Target, cystatin-B from Anguilla: MGHIVGYHCPFTCDPKHCAVSKFSLIIMPLCGGTGAPQDATPEVQKICDEIKSQSEEDAGKKFDDFKAKSFASQVVAGTNYFIKVHVGGDDYVHLCVHRPLPCANQPLKLLRQETGKLHHEPIGYF

Starting design, a 65-residue minibinder: SPYSEEMIAEMIRTLRALIRNLRSMIRRARRLLRSRDIEMAIMTIMQIRDNIDNMIEVIEKLRQA

A model of the two together, with the target as the first chain:
């Protein structure tokens, strides 16, 4: 039996193990996740505003709109935010943003981004 | 101490949250083993490992406070 290589995001949903109906909790959330996504808040929008330049650099283009729609979070040594952002038209991006502990005295960091997302695609852990 | 009282308070809150999540993950691992869902139990134990690593990182910062 080998190790599970590259398993930092255990969200892979096996239909056999995603008997979500009764408990929602059988979908394999990230360690410290909050479960179902929440509507964006002013705090989350502020995070988006601060990460926008990193998001644009990573995507290789400028975004005219950058409106947070929903998010989930994960407690680590700090907080990871997974944010669904409307960037114009029927175009969305999903961001994974790390907010360090204040003692680290470090800015927000864009860890990962998925571009070309559509309106109906919910934010998840990735 | 290089950290303000508010920074220390946030680190303690973070550590308490990591501990709560650890307890939840341990309960889930026990359920999965009772139902013989070995693959999901392995994944849950790997999440426990990651959670402990995060706890160690926070504890090391608190030790510097």
């Amino acid at each position: 039996m080998g190790h599970i290589v590259g398993y930092h995001c255990p969200f892979t949903c096996d239909p056999k193990h995603c008997a979500v109906s009764k408990f929602s909790l059988i979908i394999m959330p990230l360690c410290g996740g909050t479960g179902a996504p929440q509507d964006a808040t002013p705090e989350v929008q502020k995070i988006c505003d601060e990460i926008k330049s990193q998001s644009e650099e990573d995507a290789g283009k400028k975004f005219d709109d950058f409106k947070a729609k929903s998010f989930a979070s994960q407690v680590v040594a700090g907080t990871n935010y997974f944010i669904k952002v409307h960037v114009g038209g029927d175009d969305y991006v999903h961001l994974c943003v790390h907010r360090p502990l204040p003692c680290a005295n470090q800015p927000l960091k864009l860890l990962r981004q998925e571009t070309g997302k559509l309106h109906h695609e919910p934010i998840g852990y990735f | 101490s290089p950290y303000s009282e508010e920074m220390i308070a946030e680190m303690i809150r973070t550590l308490r949250a990591l501990i709560r999540n650890l307890r939840s993950m341990i309960r889930r691992a026990r359920r999965l083993l009772r139902s013989r869902d070995i693959e999901m139990a392995i994944m849950t134990i790997m999440q426990i490992r990651d959670n402990i690593d995060n706890m160690i990182e926070v504890i090391e910062k608190l030790r510097q406070a």

The site consisted mainly of three largely nonpolar patches of the target, which the binder met with two helices. Target Val75, Val76 and Ala77 lay against binder Ala17, Leu18, Asn54, Glu57 and Val58. Target Leu101, Pro102 and Cys103 met the binder's Tyr3, the early turns of its first helix, and its Lys61. Target Pro29, Cys31 and Gly32 lay near the later turns of that helix.

Nothing was measured at the bench: all structures and outcomes here were computed. Each variant was made from the best design so far, called the reference, and compared with it. Changed positions always belong to the binder.

The first variant changed methionine 25 to arginine, isoleucine 38 to glutamate and aspartate 50 to glutamate. Met25, in the first helix, had rested on target Cys31, while the other two, in the second helix, had no lasting target contact. The variant came out ahead in the prediction and became the reference. The binder shifted, Arg25 formed a hydrogen bond to the backbone of target Gly32, Glu50 grazed target Tyr125, and Glu38 stayed free. Glycine leaves its backbone accessible, which may suit a long donor such as arginine, but the gain belonged to the three changes together.

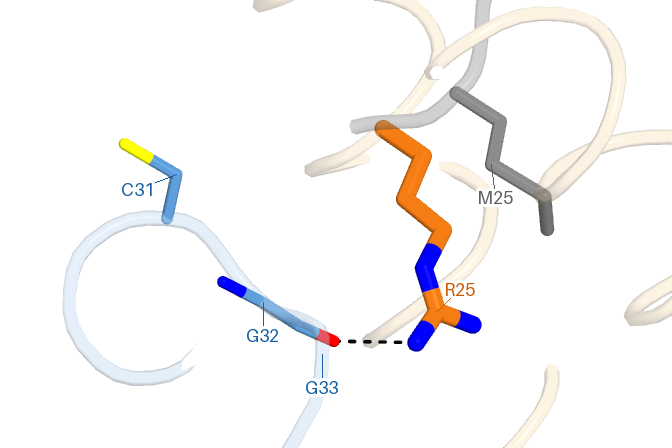
Methionine 25 to arginine beside target Cys31, Gly32 and Gly33, with the old side chain gray, the new one orange and the target's residues blue. These views use one predicted model apiece and draw its polar contacts as dashes; the discussion ignores those that don't recur across predictions.

Next came leucine 18 to phenylalanine, methionine 43 to isoleucine and glutamate 57 to lysine. In the reference, Leu18 touched target Val75 and Val76, Met43 target Met28, and Glu57 target Ala77. This variant was predicted to bind far worse and was dropped. It could not be placed reliably on the target. A rigid ring may have crowded the two valines, although the branched side chain at 43 or the reversed charge at 57 could also have been responsible.

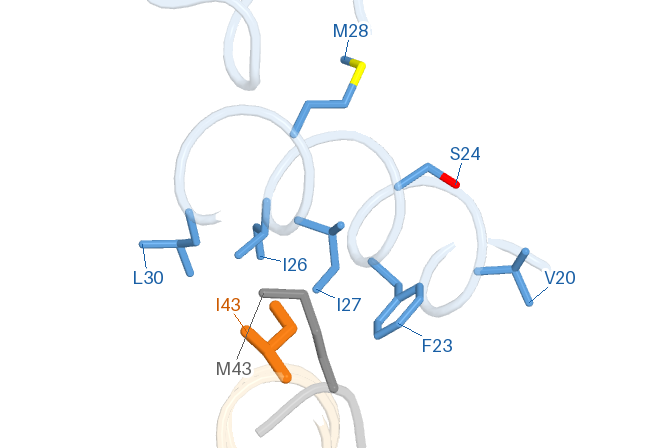
Methionine 43 to isoleucine, with target residues including Phe23, Ile27 and Met28.

Isoleucine 42 to threonine was paired with valine 58 to threonine, both in the second helix. Ile42 had no regular partner on the target, whereas Val58 sat against target Ala77. The pair was expected to reduce affinity sharply, and the reference stood. No dependable binding arrangement emerged. Threonine has nearly the shape of valine but trades a methyl for a hydroxyl, so the added polarity may have weakened the contact with Ala77 or the binder's own packing.

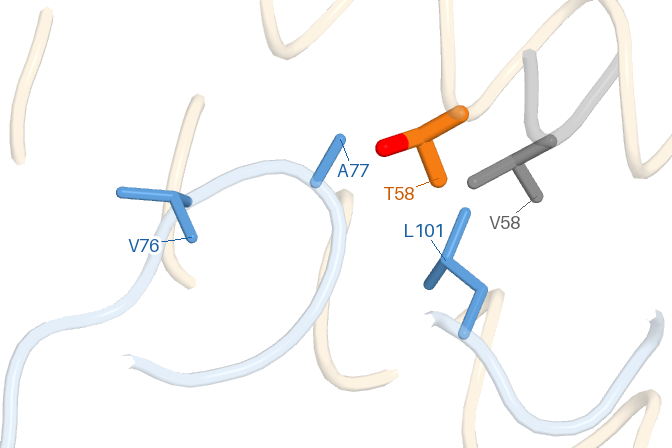
Valine 58 to threonine near target Val76, Ala77 and Leu101.

Asparagine 54 to tyrosine was tried alone. From the second helix, Asn54 leaned on target Val76 and hydrogen-bonded to the backbone of target Ala77. The modelled interface deteriorated severely, and the change was discarded. The binder's position became uncertain, plausibly because a large aromatic ring had no room so close to the target loop.

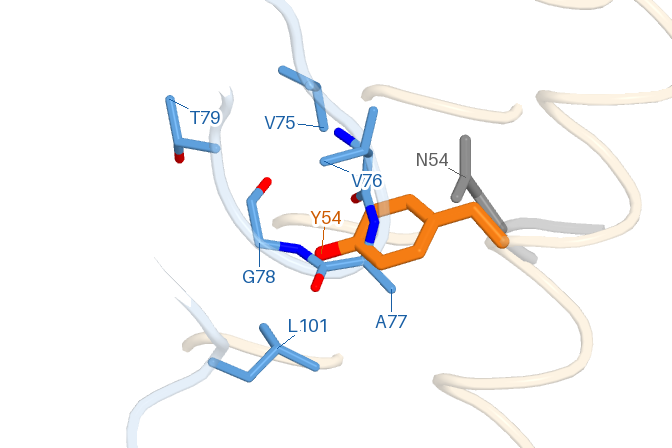
Asparagine 54 to tyrosine, laid onto the reference's pose, with target Val75 through Thr79 and Leu101.

Glutamate 38 to isoleucine restored the starting residue at a position with no persistent target contact. The variant fell far behind in the prediction, so Glu38 stayed. The binder moved, but Ile38 did not engage the target either, and the contacts left the loss unexplained. An indirect effect of surface charge or helix stability was possible.

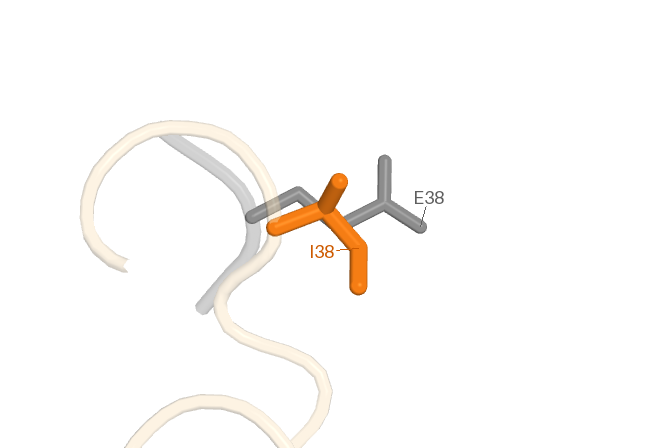
Glutamate 38 to isoleucine, with the old binder laid onto the new pose and no target residue near enough to draw.

Another variant combined glutamate 10 to arginine, methionine 43 to alanine and glutamate 57 to isoleucine. The old residues had touched target Pro102, Met28 and Ala77, respectively. It was expected to be a much weaker binder and was set aside. Its placement was too doubtful to show new contacts. Three contacting side chains had been altered and the net charge made more positive, any of which might have mattered.

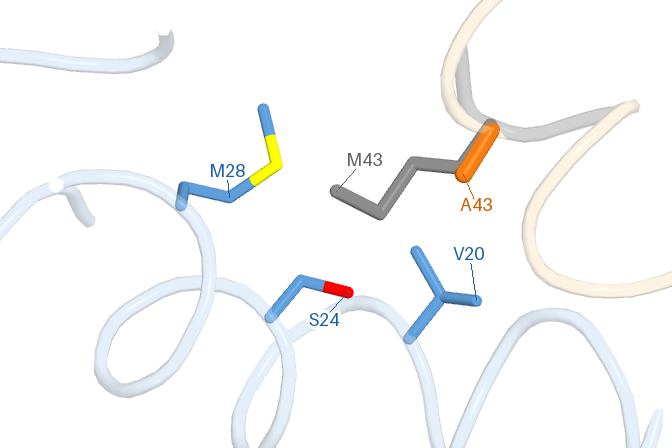
Methionine 43 to alanine, laid onto the reference's pose, with target Val20, Ser24 and Met28.

Arginine 28 to methionine came with asparagine 54 to isoleucine. Arg28, late in the first helix, only brushed target Ile27 and Cys31, while Asn54 held its contacts with target Val76 and Ala77. Predicted binding was far worse, leaving the reference in place. There was no trustworthy complex to inspect. A branched, nonpolar side chain may fit poorly beside the loop's polar backbone, though the change at 28 was not ruled out.

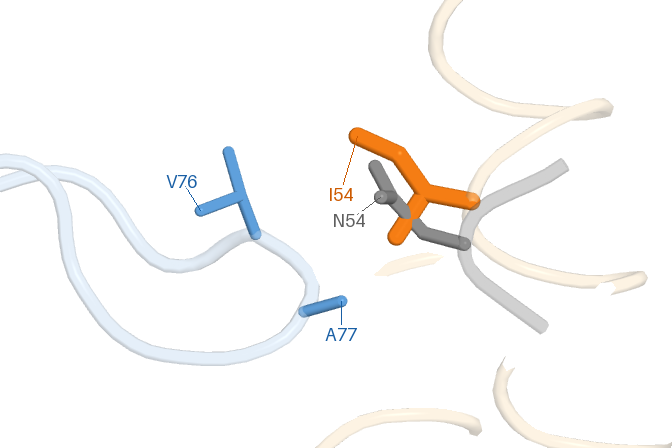
Asparagine 54 to isoleucine beside target Val76 and Ala77.

Glutamate 39 to methionine and lysine 61 to tyrosine altered opposite ends of the second helix. Glu39 made no consistent contact with the target, and Lys61 lay on target Cys103. The pair came out far behind in the prediction and was not kept. With the binder no longer settling into a clear position, the contacts could not show which change was at fault.

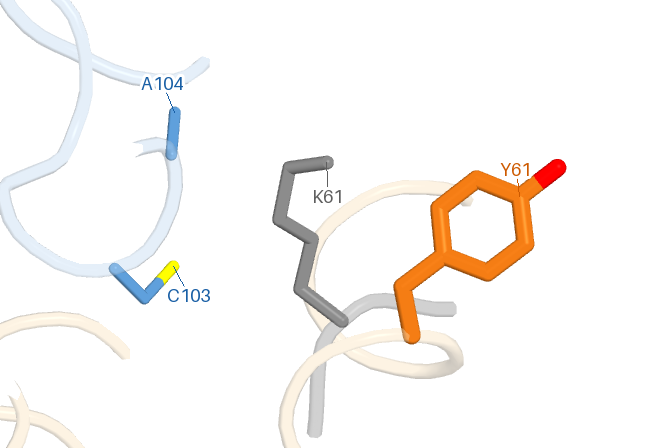
Lysine 61 to tyrosine, laid onto the reference's pose, with target Cys103 and Ala104.

Methionine 46 to arginine replaced a second-helix residue that had no stable target contact in the reference. The change was expected to reduce affinity, and Met46 was retained. The binder shifted without Arg46 finding a partner on the target, so direct contacts offered no explanation.

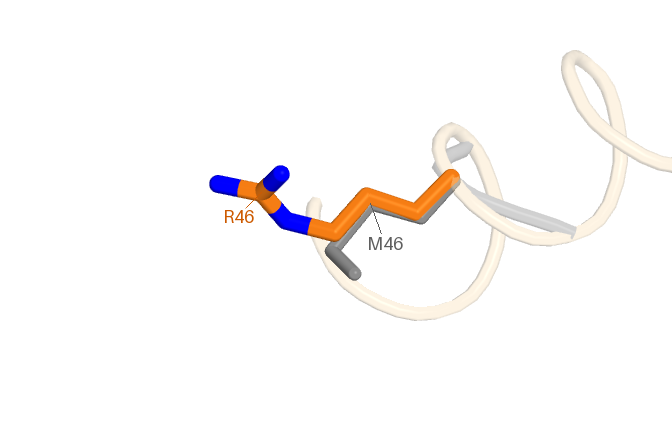
Methionine 46 to arginine, with the old binder laid onto the new pose and no target residue within drawing range.

Three changes then fell along one face of the second helix: methionine 43 to isoleucine, methionine 46 to phenylalanine and glutamate 50 to tryptophan. Met43 had touched target Met28, Met46 had lacked a steady partner, and Glu50 had just reached target Tyr125. The variant was predicted to bind worse and was dropped. In a shifted arrangement, Ile43 and Phe46 both met target Phe11, and Trp50 lay against target Tyr7, Gln74 and Val76. New hydrophobic contacts were thus not enough, perhaps because forming them drew the binder away from a better fit.

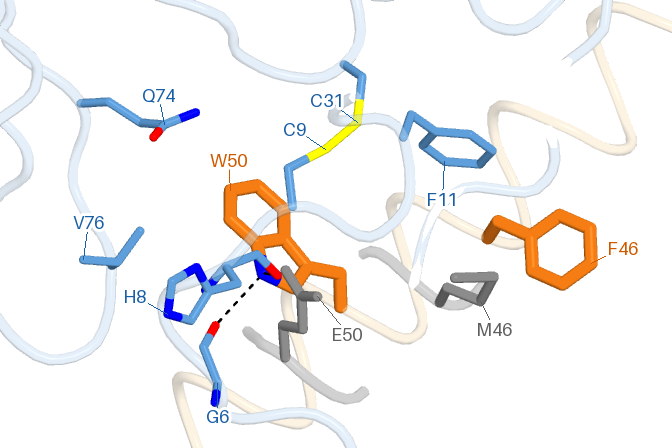
Glutamate 50 to tryptophan and methionine 46 to phenylalanine, with target residues including Phe11, Gln74 and Val76.

Tyrosine 3 to phenylalanine was combined with lysine 61 to tyrosine. Tyr3, in the binder's opening loop, and Lys61 had both rested on target Cys103. The modelled interface improved, and this variant became the reference. As the binder repositioned, Phe3 kept Cys103, Tyr61 covered both Cys103 and target Ala104, and binder Glu10 gained a contact with target Leu101. A broad ring probably suited this nonpolar patch better than lysine, though neither change was isolated. Since Tyr61 was acceptable here, its earlier poor showing may have come from the accompanying Met39, or from a need for Phe3.

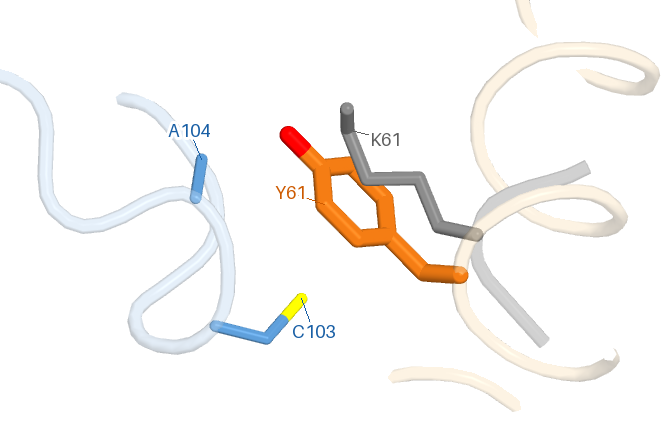
Lysine 61 to tyrosine beside target Cys103 and Ala104.

Threonine 14 to glutamine and glutamine 47 to glutamate followed. Thr14, in the first helix, lightly touched target Val75, Val76, Gly78 and Leu101, and Gln47, in the second, sat on target Cys31. This variant was expected to be a weaker binder and was not carried forward. Gln14 fitted against Val75, Gly78 and Leu101 and hydrogen-bonded to the Gly78 backbone and target Thr79, but Glu47 lost Cys31. The binder also shifted, with its Tyr61 gaining Leu101 and its Glu10 losing it. Those losses, or the cost of burying a polar amide, may have outweighed the new hydrogen bonds.

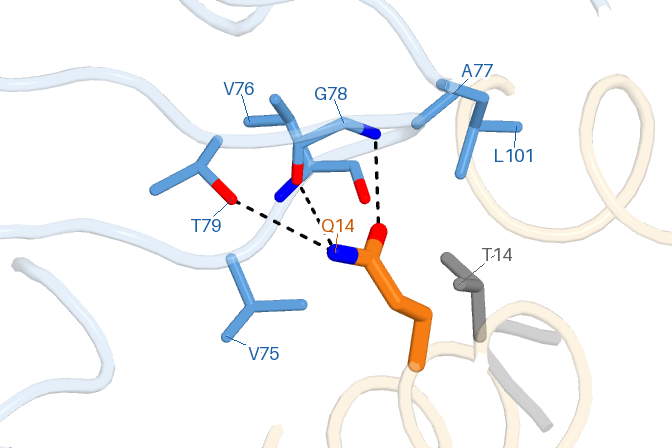
Threonine 14 to glutamine with target Val75 through Thr79 and Leu101.

Leucine 18 to tryptophan changed the first-helix residue that nestled against target Val75 and Val76. A large drop in affinity was predicted, and Leu18 remained. No convincing placement was found. Together with the earlier variant containing Phe18, this suggested that the space beside the valines accommodated leucine more readily than an aromatic ring.

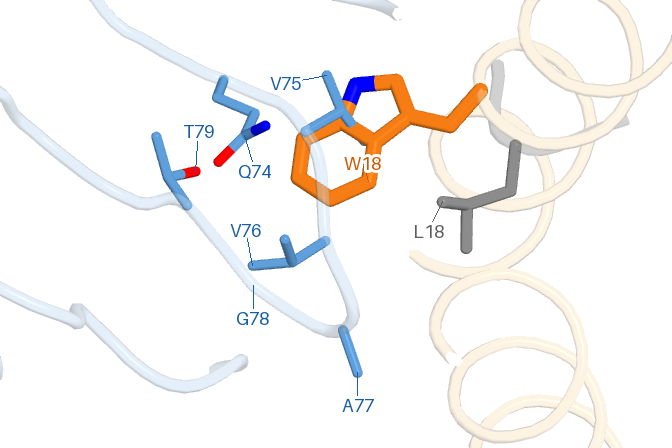
Leucine 18 to tryptophan, laid onto the reference's pose, with target Gln74 through Thr79.

The next variant carried phenylalanine 3 to asparagine, arginine 28 to methionine and methionine 46 to leucine. Phe3 lay on target Cys103, Arg28 skimmed target Leu30 and Cys31, and Met46 had faint contact with target Ile4 and Tyr7. The prediction put it far behind the reference, which stood. Its binding geometry was unresolved. Losing the ring on Cys103 was a plausible cause, but Met28 of the binder had also featured in an earlier large loss.

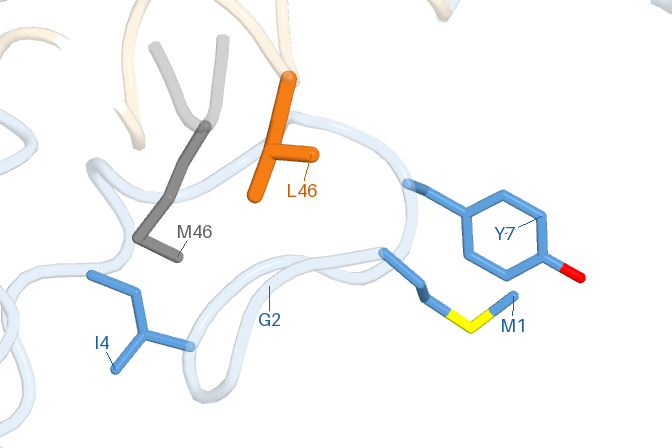
Methionine 46 to leucine near target Met1, Gly2, Ile4 and Tyr7.

Tyrosine 61 to glutamate replaced the ring that spanned target Cys103 and Ala104. The modelled interface deteriorated greatly, so Tyr61 was kept. In the shifted complex, Glu61 touched target Leu101 and Cys103 but not Ala104. Binder Glu10 lost Leu101, while binder Met7 and Met43 picked up target Cys103 and Leu30, respectively. This single change showed that position 61 mattered in its own right, probably because a carboxylate is costly to strip of water against a nonpolar patch.

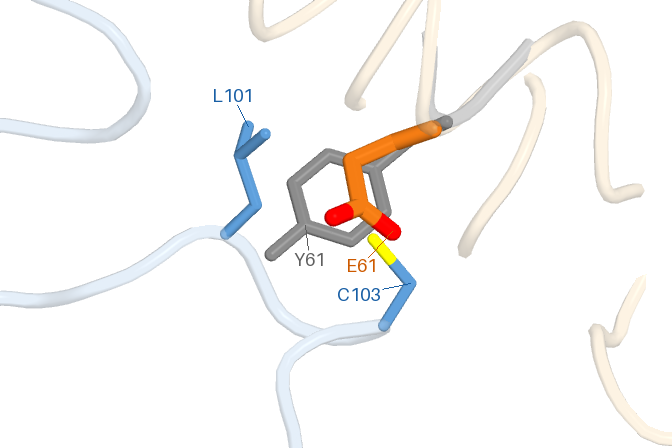
Tyrosine 61 to glutamate, with the old binder laid onto the new pose, beside target Leu101 and Cys103.

Aspartate 53 to asparagine swapped an acid for its amide at a second-helix position with no sustained target contact. The variant was predicted to bind much worse and was rejected. It had no well-defined position on the target, a result the contacts did not account for. The negative charge may have supported the binder's own structure or acted at longer range.

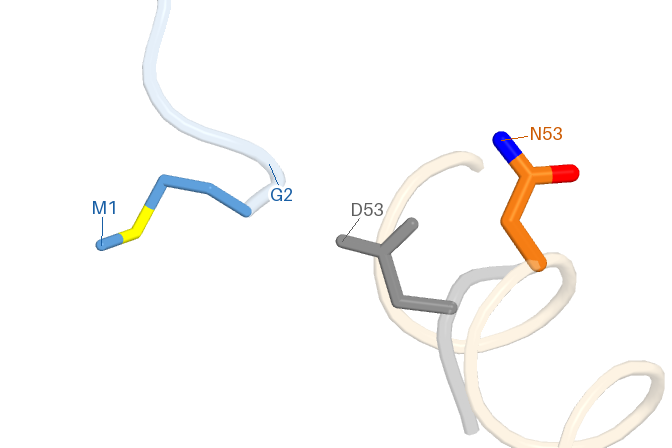
Aspartate 53 to asparagine, laid onto the reference's pose, with target Met1 and Gly2.

Asparagine 54 to leucine returned to the residue that touched target Val76 and hydrogen-bonded to the backbone of target Ala77. Expected affinity fell steeply, and the reference was unchanged. The binder could not be positioned with any certainty. Leucine is only somewhat larger than asparagine and branches at the same atom, so polarity, as well as size, seemed to matter here.

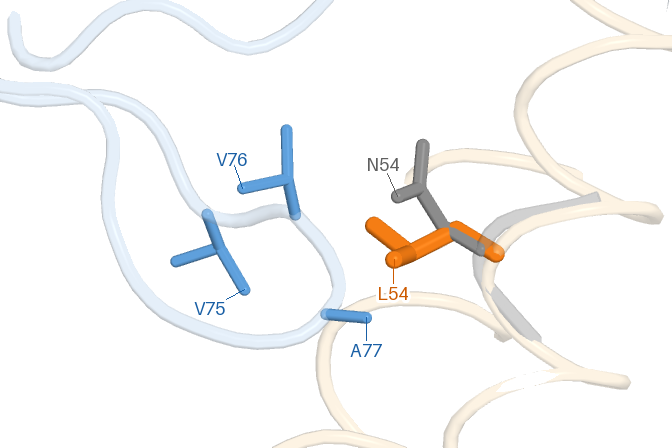
Asparagine 54 to leucine, laid onto the reference's pose, with target Val75, Val76 and Ala77.

Phenylalanine 3 to leucine was tried with glutamate 10 to leucine. Phe3 had covered target Cys103, and Glu10, in the first helix, had lain along target Leu101 and Pro102. The result was expected to be a far weaker binder and was discarded. No reliable complex was obtained. The ring at 3, the acid at 10, or both may have supplied something that plain hydrophobic bulk could not.

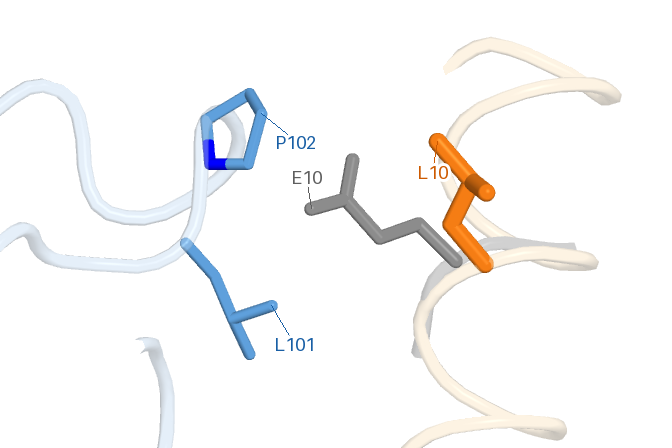
Glutamate 10 to leucine, laid onto the reference's pose, with target Leu101 and Pro102.

Asparagine 54 to aspartate put a carboxylate in place of the amide that contacted target Val76 and bonded to the target's Ala77 backbone. The change was expected to enhance affinity, and the variant became the reference. Asp54 still rested on Val76, but the hydrogen bond was gone, so that bond was evidently dispensable. Set against tyrosine, isoleucine and leucine, the likely requirement was a short, polar side chain. The contacts did not explain why aspartate surpassed asparagine.

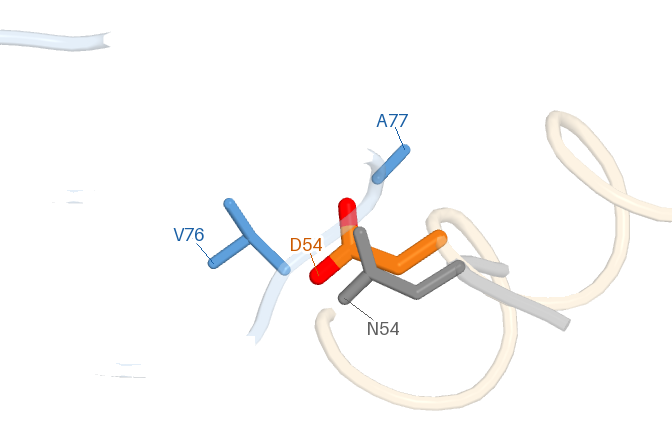
Asparagine 54 to aspartate beside target Val76 and Ala77.

That variant was the best design overall: SPFSEEMIAEMIRTLRALIRNLRSRIRRARRLLRSRDEEMAIMTIMQIRENIDDMIEVIEYLRQA

It differed from the start by Phe3, Arg25, Glu38, Glu50, Asp54 and Tyr61. It was predicted to bind far better than the starting design, and its interface was modelled with confidence.

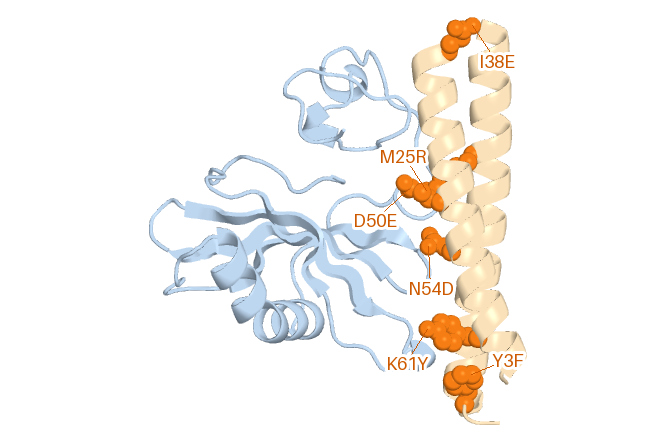
The whole final complex, with the target pale blue, the binder pale orange and the side chains that differ from the start as orange spheres.

The predictions favored compact side chains around target Val75, Val76 and Ala77: nonpolar Ala17, Leu18 and Val58, with Glu57 alongside and a short polar residue, best of all aspartate, at binder position 54. At target Leu101 through Ala104, they favored the binder's aromatic pair Phe3 and Tyr61, supported by its Met7, Glu10 and Met11. At the third patch, binder Asn21 hydrogen-bonded to the backbone of target Gly32 and binder Arg28 lay on target Leu30. Arg25 was retained, but its early hydrogen bond was not among the final contacts.

On the binder, the predictions disfavored large rings at 18, bulky or nonpolar residues at 54, glutamate at 61 and arginine at 46. They also favored keeping the acids at 38 and 53, although neither steadily touched the target. Evidence against altering 10, 43, 57 and 58 was weaker, since it came only from combined changes. Extra hydrophobic contacts or hydrogen bonds did not by themselves ensure better predicted binding.